# Reshaping a nanobody against an extradiol dioxygenase

The target is a Halomonadaceae protein containing an extradiol ring-cleavage dioxygenase class III enzyme subunit B domain.

Target sequence: MLHSLFISHGSPSLVLSDHPARDFLVALGKRLPRPKGALVISAHFETPNLTLGSAAHPETLHDFYGFPEALYRMHYPAPGMPDTARDLAQALQENGIDAALDPSRPLDHGVWSPLSLLWPDAKVPLLPVSVPIALDTDQQLKIAARLGEYAERENLWLVGSGAATHNLGDRKTEFAEPDAWAREFHAWARDTAEAGDLKAIANWQRLAPHARYAHPTPEHFLPLLMSMGAMRGQPMQALHESFSFGNLSMLVLASASLASSWKQAA

Starting nanobody, numbered sequentially along the chain: QVQLVESGGGMVQPGGSLRLSCAASGFTFKNIKMSWVRRAPGKGPEWVSTISGNGGYANYADSVKGRFTISRDNAKNTLYLQMNSLKPEDTALYYCAAKGPDGGREHWGQGTQVTVSS

In silico complex, binder last:
């Protein structure tokens, strides 16, 4: 049974805010069991074709500007998984999927910001996985299914870090009510993930309401698409729903296994 | 404050080449992915290419793939676009863009004009 999360990672400043999504991620990390390691698909690791981070001690990347100084001082020294990255690349090759290794890939804020709330001691080993931005959705779902099979077999978690809605040109104040387009796309994404509807998600740009406005570029949605692909048609469950800065969905989805753990620990 | 200044535009015949430059300041350039965007006369913005902060990964619009090469020199805080096999439809004002973390808006430079005509 695959243990999987999709996390809307929000603004880099989430870790400093009073937003309910921050408190939820802190509580989630306290209530869930801890994995021996995790594959992390980050919207901010964009490559044409699939790439796996293989650094043994990945650096913390501050891949933003214009934020409070405290964020630039954050350091998240989680260990990498170089042997696992090599093994995964070989398993993918055996299924006809080429994956490059990047032995210097740092942890971008899409990784360390939400994971510093989940696992603040930085002891869970991480394997960064790129969004293969040049591939079509069928290829992305095929890759995701193989990632899910590998993670399940090796008893690793799969974490997608992106956003259900991502139009930074239409931000509001932190606690403003969301616009209809944001609510409608969020609901579609949630319902599609809860149905395990891989056919719908493969066609998300055509089928989802407001798709181009919600995602002017696709990279922040791809971790959700790939998390669903890794689940291979098994439904996910929404554990948290809110919006930040009006129109940024803070949706968190989990596999049934992790949703059960969350509910039992309450 | 973020500043992006493009240069290297000009007039060139079809099949010709140009190299655009963008000087960046006011942020840690090497950490930020950068893009080229163009605006043809009477049209909206069209994404051209994006490059990762360390320069290891690049992606291109289908209309320019194989003809244009994005690159960066992080020691000089400079972004480049090598444009080969230029066509009249490449005529546009070309902008350097940084992804804007503090409101979701990209910072754009003033643009540099590229005109492909004979």
């Amino acid at each position: 049974m695959l243990h999987s999360l999709f996390i809307s990672h929000g603004s880099p400043s989430l870790v400093l805010s009073d937003h309910p999504a921050r408190d939820f991620l802190v509580a989630l990390g306290k209530r869930l069991p801890r994995p021996k390691g995790a594959l992390v698909i980050s919207a901010h690791f964009e490559t044409p074709n699939l790439t796996l981070g293989s650094a043994a001690h990945p650096e913390t990347l501050h891949d933003f500007y214009g934020f409070p100084e405290a964020l630039y001082r954050m350091h998240y020294p989680a260990p990498g998984m170089p042997d696992t990255a090599r093994d995964l690349a070989q398993a993918l090759q055996e299924n006809g999927i080429d994956a490059a290794l990047d032995p210097s890939r740092p942890l971008d804020h899409g990784v360390w910001s939400p994971l510093s709330l989940l696992w603040p001691d930085a002891k869970v080993p991480l394997l960064p996985v790129s969004v293969p931005i040049a591939l079509d959705t069928d290829q992305q779902l095929k890759i995701a299914a193989r990632l899910g099979e590998y993670a399940e077999r090796e008893n690793l978690w799969l974490v997608g870090s992106g956003a259900a809605t991502h139009n930074l040109g239409d931000r509001k104040t932190e606690f403003a009510e969301p616009d209809a387009w944001a609510r409608e796309f969020h609901a579609w994404a949630r319902d599609t993930a809860e149905a395990g509807d891989l056919k719908a998600i493969a066609n998300w740009q055509r089928l989802a309401p407001h798709a181009r406005y919600a995602h002017p570029t696709p990279e922040h949605f791809l971790p959700l698409l790939m998390s669903m692909g890794a689940m291979r048609g098994q439904p996910m469950q929404a554990l948290h729903e809110s919006f930040s800065f009006g129109n940024l969905s803070m949706l968190v989805l989990a596999s049934a296994s992790l949703a059960s753990s969350w509910k039992q620990a309450a | 404050q973020v500043q992006l200044v493009e240069s290297g535009g000009g007039m060139v015949q079809p099949g010709g080449s140009l190299r655009l430059s963008c000087a960046a300041s006011g942020f840690t350039f090497k950490n930020i992915k950068m893009s080229w965007v163009r605006r043809a006369p009477g049209k909206g913005p069209e994404w051209v290419s994006t490059i990762s902060g360390n320069g290891g990964y690049a992606n291109y619009a289908d209309s320019v793939k194989g003809r244009f090469t994005i690159s960066r020199d992080n020691a000089k805080n400079t972004l480049y676009l090598q444009m080969n096999s230029l066509k009249p439809e490449d005529t546009a004002l070309y902008y350097c863009a940084a992804k804007g973390p503090d409101g979701g808006r990209e910072h754009w430079g003033q643009g540099t004009q590229v005109t492909v005509s004979s």

All structures and binding outcomes here are computed predictions, not measurements.

## Round 1

How does K99I affect binding to the target?

Unfavourably: predicted binding suffers. In the binder's CDR3, Lys99 only grazes target Tyr65, and isoleucine merely brushes Tyr65 and Leu168. Binder Asp102 even gains a salt bridge to target Arg171, so the contacts do not explain the decline.

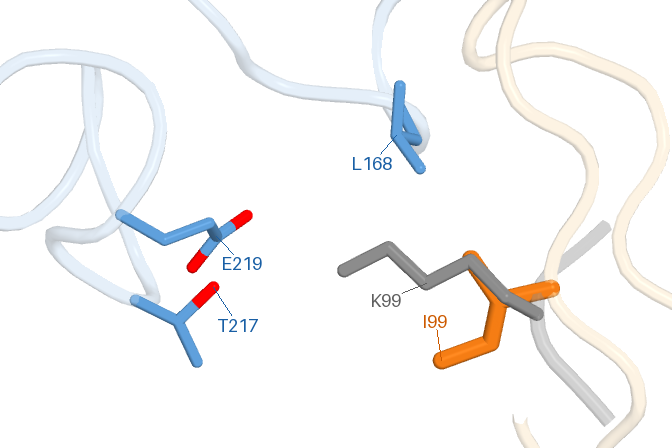
K99I, with the old side chain gray, the new one orange, and target Leu168, Thr217 and Glu219 blue. These views use one predicted model apiece and draw its polar contacts as dashes; some don't hold up in repeat predictions, and the text doesn't count them.

## Round 2

What does Y57V mean for target engagement?

Much weaker engagement is predicted. Tyr57 in CDR2 rests against target Phe45, Thr47 and Thr51 and hydrogen-bonds to target Asp102. With valine, no reliable complex emerges, plausibly because it lacks both the ring's reach and the hydroxyl.

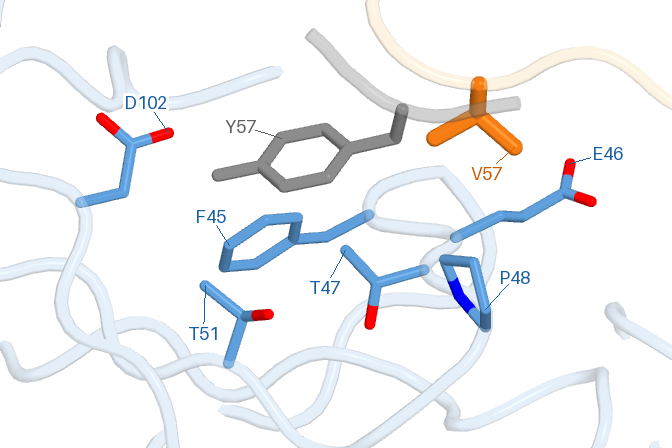
Y57V beside target Phe45, Thr47, Thr51 and Asp102.

## Round 3

True or false: with K33V and Y57R, the nanobody binds less well than its parent, the best design so far?

True, predicted binding is far worse. Valine cannot keep the salt bridge from CDR1 Lys33 to target Glu46, and arginine replaces the packed Tyr57 ring with a flexible, charged chain. The binder cannot be placed with confidence, and either mutation could be responsible.

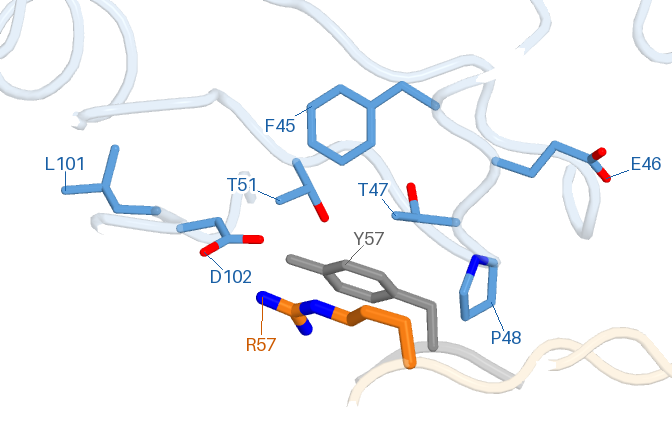
Y57R near target Phe45, Thr47, Thr51 and Asp102.

## Round 4

Could you explain how I32Y affects recognition of the target?

Modelled recognition suffers badly. Ile32 in CDR1 nestles against target Asp63, Phe64 and Tyr65. Tyrosine may be too bulky for that space, and the variant has no dependable binding position.

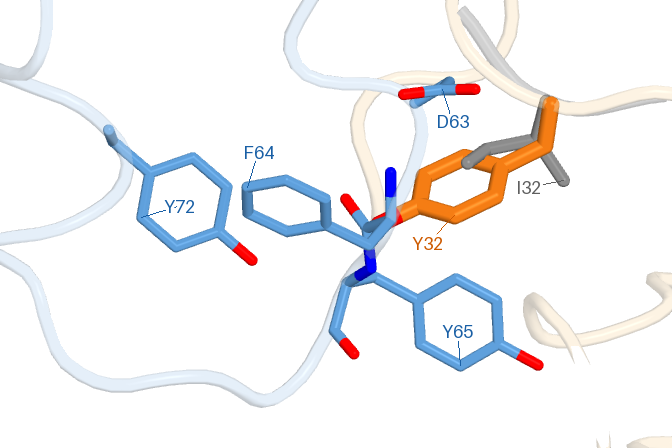
I32Y laid onto the parent's pose, with target Asp63, Phe64, Tyr65 and Tyr72.

## Round 5

How would you characterise the effect of P101N?

Favourable: predicted binding improves, and this becomes the parent. Pro101 in CDR3 leans on target Phe64 and Phe67, whereas asparagine lies against target His44 and hydrogen-bonds to the Asp63 backbone. Its amide can donate hydrogen bonds, as proline cannot, and the loop may also gain useful freedom.

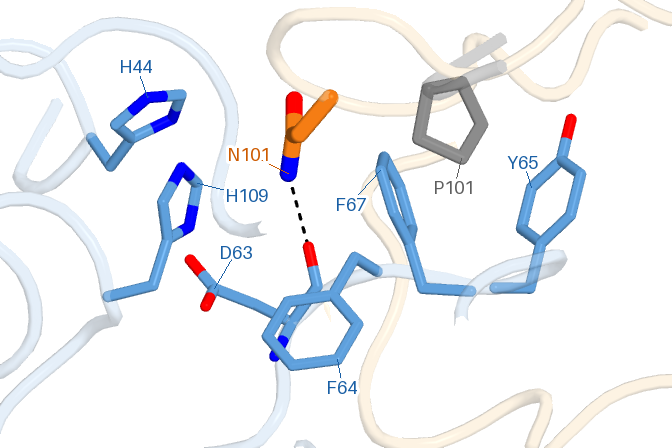
P101N among target His44, Asp63, Phe64 and Phe67.

## Round 6

What consequence would you expect from I32S with N59L?

Engagement is predicted to be far weaker, with no convincing pose. Serine offers little of the nonpolar surface that binder Ile32 presents to target Asp63, Phe64 and Tyr65. Leucine replaces CDR2 Asn59, which sits against target Ile133. The two effects cannot be separated.

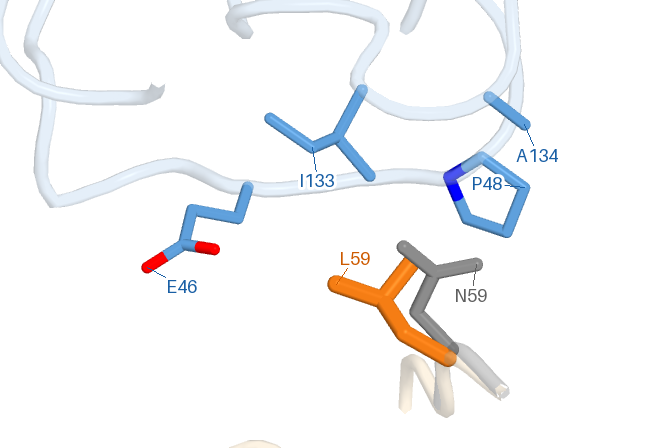
N59L superimposed on the parent's pose, near target Pro48 and Ile133.

## Round 7

Is it true that E106I leaves binding weaker than the parent's?

Yes, far weaker in the prediction, and the binder's placement becomes uncertain. Glu106 in CDR3 only skims target Tyr65, too slight a contact to explain why trading its charge for a hydrophobic group costs so much.

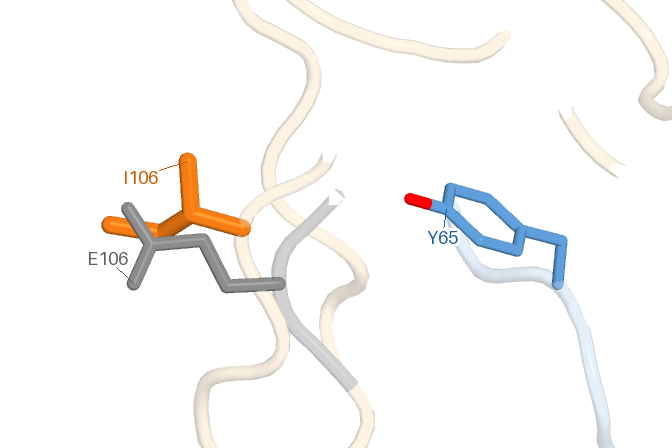
E106I next to target Tyr65.

## Round 8

What happens to recognition with N54S and A58T?

Predicted recognition looks essentially the same, so the parent stays. In CDR2, neither asparagine nor serine at position 54 holds a lasting target contact, and both alanine and threonine at 58 just brush target Pro48. Such peripheral sites seem to tolerate these modest changes.

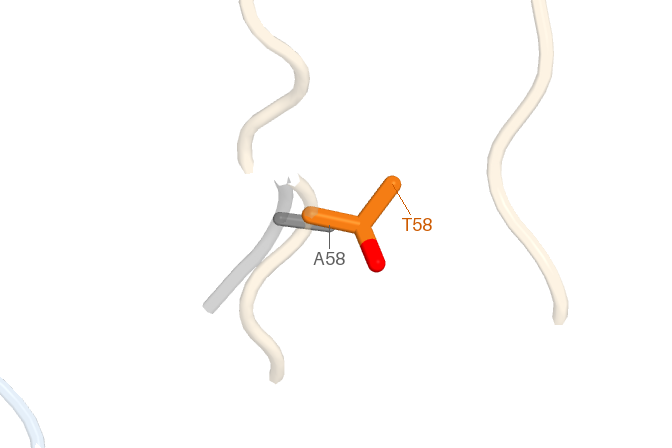
A58T, with no target residue near enough to draw.

## Round 9

What is the effect of N59I and G103H on binding?

Favourable: computed binding improves, and both are carried forward. Binder Ile59 keeps asparagine's contact with target Ile133 and adds Pro48, a nonpolar pair suited to isoleucine. In CDR3, His103 retains glycine's backbone hydrogen bond to target Arg171.

Elsewhere, binder Lys33 gains a hydrogen bond to the target His44 backbone. Binder Gly100 bonds backbone to backbone with target Tyr65, which binder Asn101 now lies against. Binder Asp102 loses hydrogen bonds to target His9, His44 and His166. Neither mutation can be credited alone.

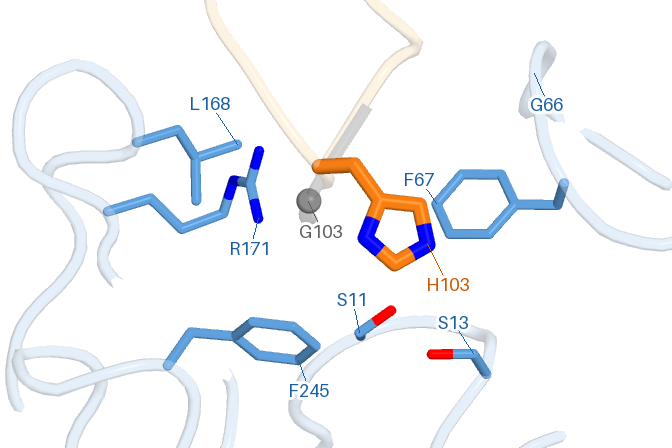
G103H near target Gly66, Phe67, Leu168 and Arg171.

## Round 10

How would you expect H103G with R105P to change engagement?

Much weaker engagement is predicted. Binder Gly103 keeps the backbone bond to target Arg171. Where CDR3 Arg105 grazes target Leu168 and Gly169, proline presses against target Tyr65 and makes a backbone hydrogen bond to it.

However, binder Gly100 and Asn101 let go of Tyr65, with Asn101 turning to target His44, Asp63 and His109, and binder Lys33 loses its His44 bond. These losses may outweigh the gains.

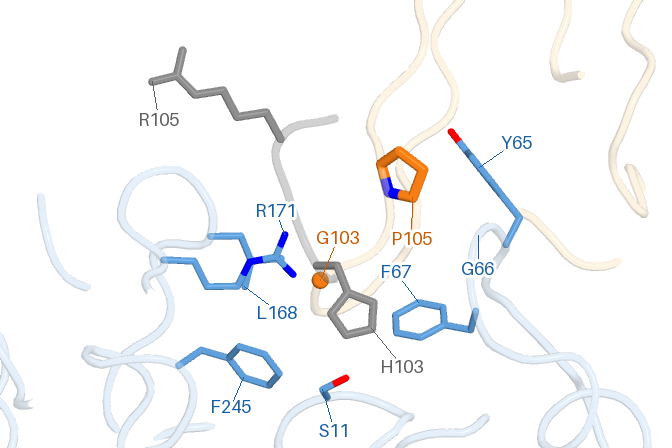
H103G and R105P with target Tyr65, Leu168 and Arg171.

## Round 11

True or false: with Y57S, the nanobody no longer binds as well as the parent?

True, it is predicted to bind less well. Serine hydrogen-bonds to the target Glu46 backbone but gives up tyrosine's contacts with target Phe45, Thr47, Thr51 and Asp102. Binder Lys33 also loses its bond to target His44. A hydroxyl without the ring appears insufficient.

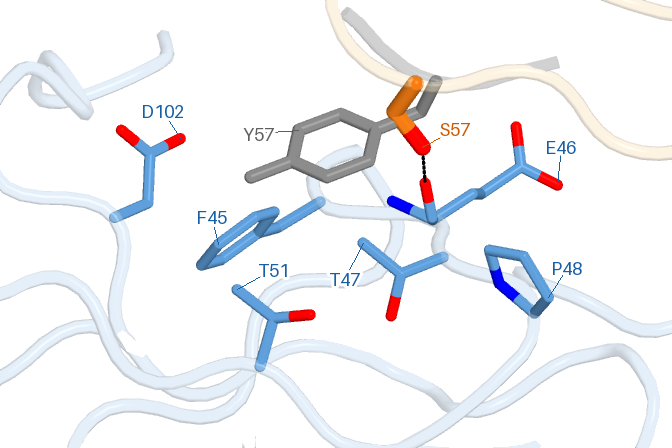
Y57S beside target Phe45, Glu46, Thr47, Thr51 and Asp102.

## Round 12

Can you help me understand what S52D does to recognition?

Predicted recognition improves, making this the parent. Ser52 in CDR2 has no consistent target contact, while aspartate just reaches target Arg105. Attraction between opposite charges may help, although no salt bridge is seen.

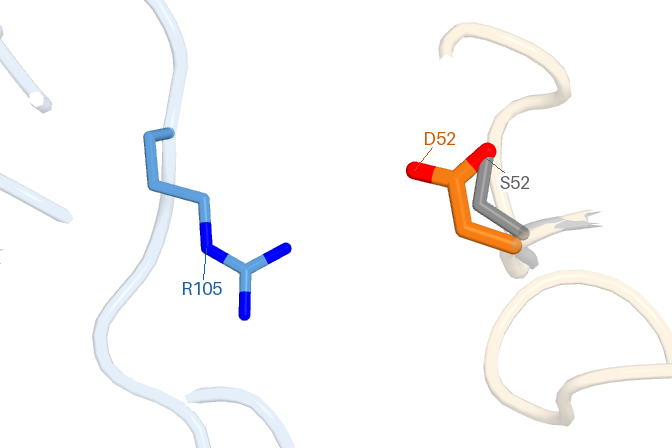
S52D and target Arg105.

## Round 13

How would you describe the effect of K33N on binding?

Unfavourable: modelled binding suffers. Binder Lys33 forms a salt bridge with target Glu46 and bonds to the His44 backbone, while the shorter, neutral asparagine only grazes His44. Binder Asp102 also loses its packing against target Phe67 and its salt bridge to Arg171. Lysine's length and charge probably both matter.

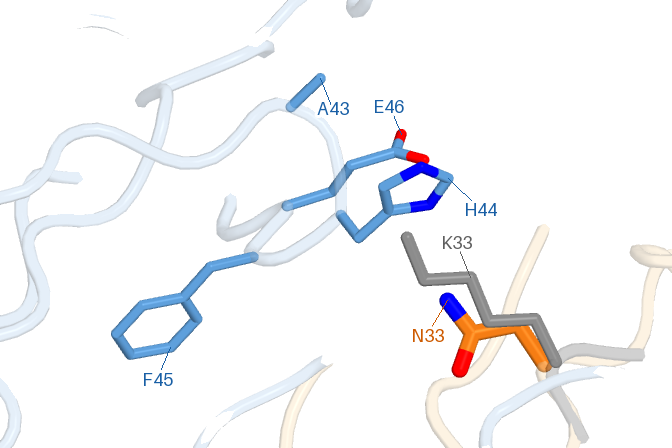
K33N with target Ala43, His44, Phe45 and Glu46.

## Round 14

What follows for engagement from N101D?

Weaker engagement is predicted. Binder Asn101 lies against target Tyr65, but aspartate moves to Phe64 and Phe67, proline's former partners. Binder Asp102 loses both its backbone hydrogen bond and its salt bridge to target Arg171. Since size hardly changes, the added negative charge may be unsettling the loop.

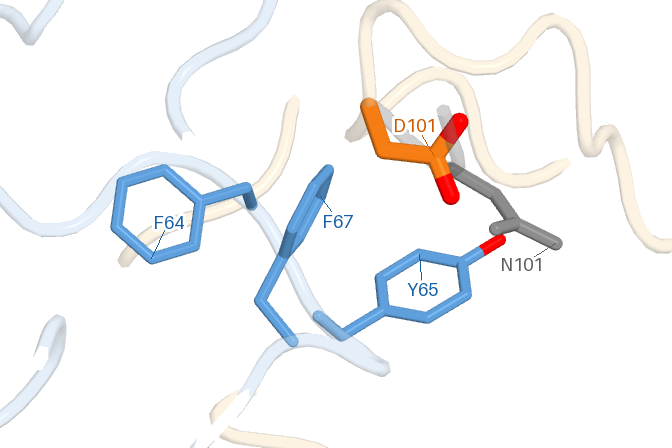
N101D among target Phe64, Tyr65 and Phe67.

## Round 15

Is it true that D52N with H103G binds less well than the parent?

Yes, predicted binding is far worse, and the pose shifts. Binder Asn52 loses aspartate's light contact with target Arg105. Binder His103, which in this parent only skims target Gly66 and Arg171, gives way to a glycine whose backbone bonds to Arg171.

As in round 10, binder Lys33 loses target His44, binder Gly100 and Asn101 leave target Tyr65, and Asn101 returns to target His44 and Asp63. Binder Asp102 gains a bond to target His9. The repetition suggests that His103 supports the loop's arrangement, but H103G is never tested alone.

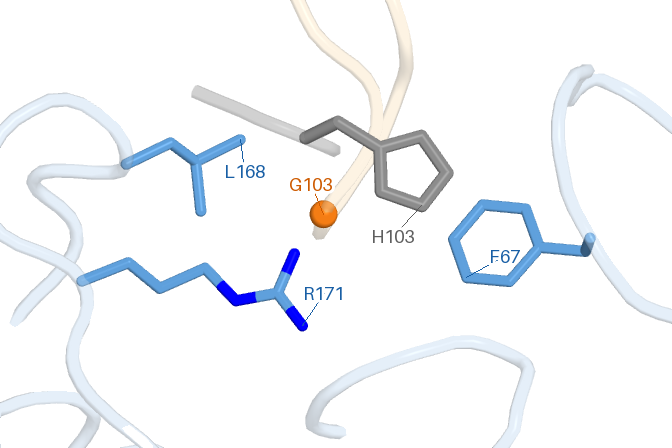
H103G, with the parent laid onto the new pose, near target Phe67, Leu168 and Arg171.

## Which design comes out best?

The round 12 design, carrying S52D, N59I, P101N and G103H, has a confidently modelled interface and is predicted to bind far better than the starting nanobody.

Final sequence: QVQLVESGGGMVQPGGSLRLSCAASGFTFKNIKMSWVRRAPGKGPEWVSTIDGNGGYAIYADSVKGRFTISRDNAKNTLYLQMNSLKPEDTALYYCAAKGNDHGREHWGQGTQVTVSS

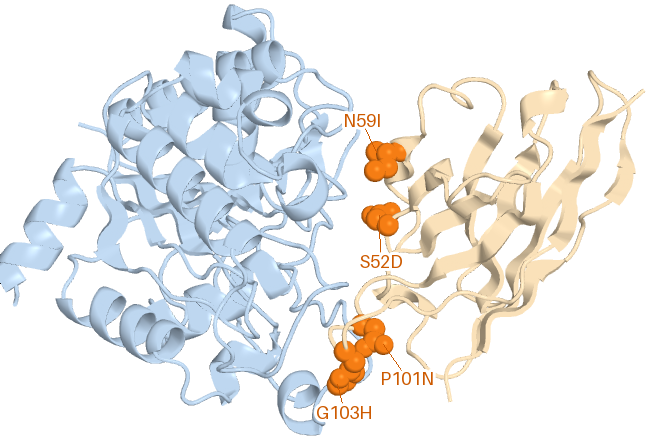
The final complex, with the target pale blue, the binder pale orange and the mutated side chains as orange spheres.

## What does this target want from a binder?

The predictions favour surrounding target Tyr65, here with binder Val2, Phe27, Ile32, Ala98, Gly100, Asn101 and His107. Binder Asn31 holds target Leu61 and His62, while binder Asp102 pairs with target Arg171.

They also favour a long, positive side chain at binder position 33 for target Glu46, tyrosine at 57 for the patch around target Phe45, an acid at 52 near target Arg105, and a neutral amide at 101. Nonpolar Ile59 and His103 are favoured together.

They disfavour small residues at 57, tyrosine in place of aliphatic Ile32, asparagine at 33 and aspartate at 101. Isoleucine at 99 or 106 also lowers predicted binding, so a residue with little target contact is not necessarily free to change.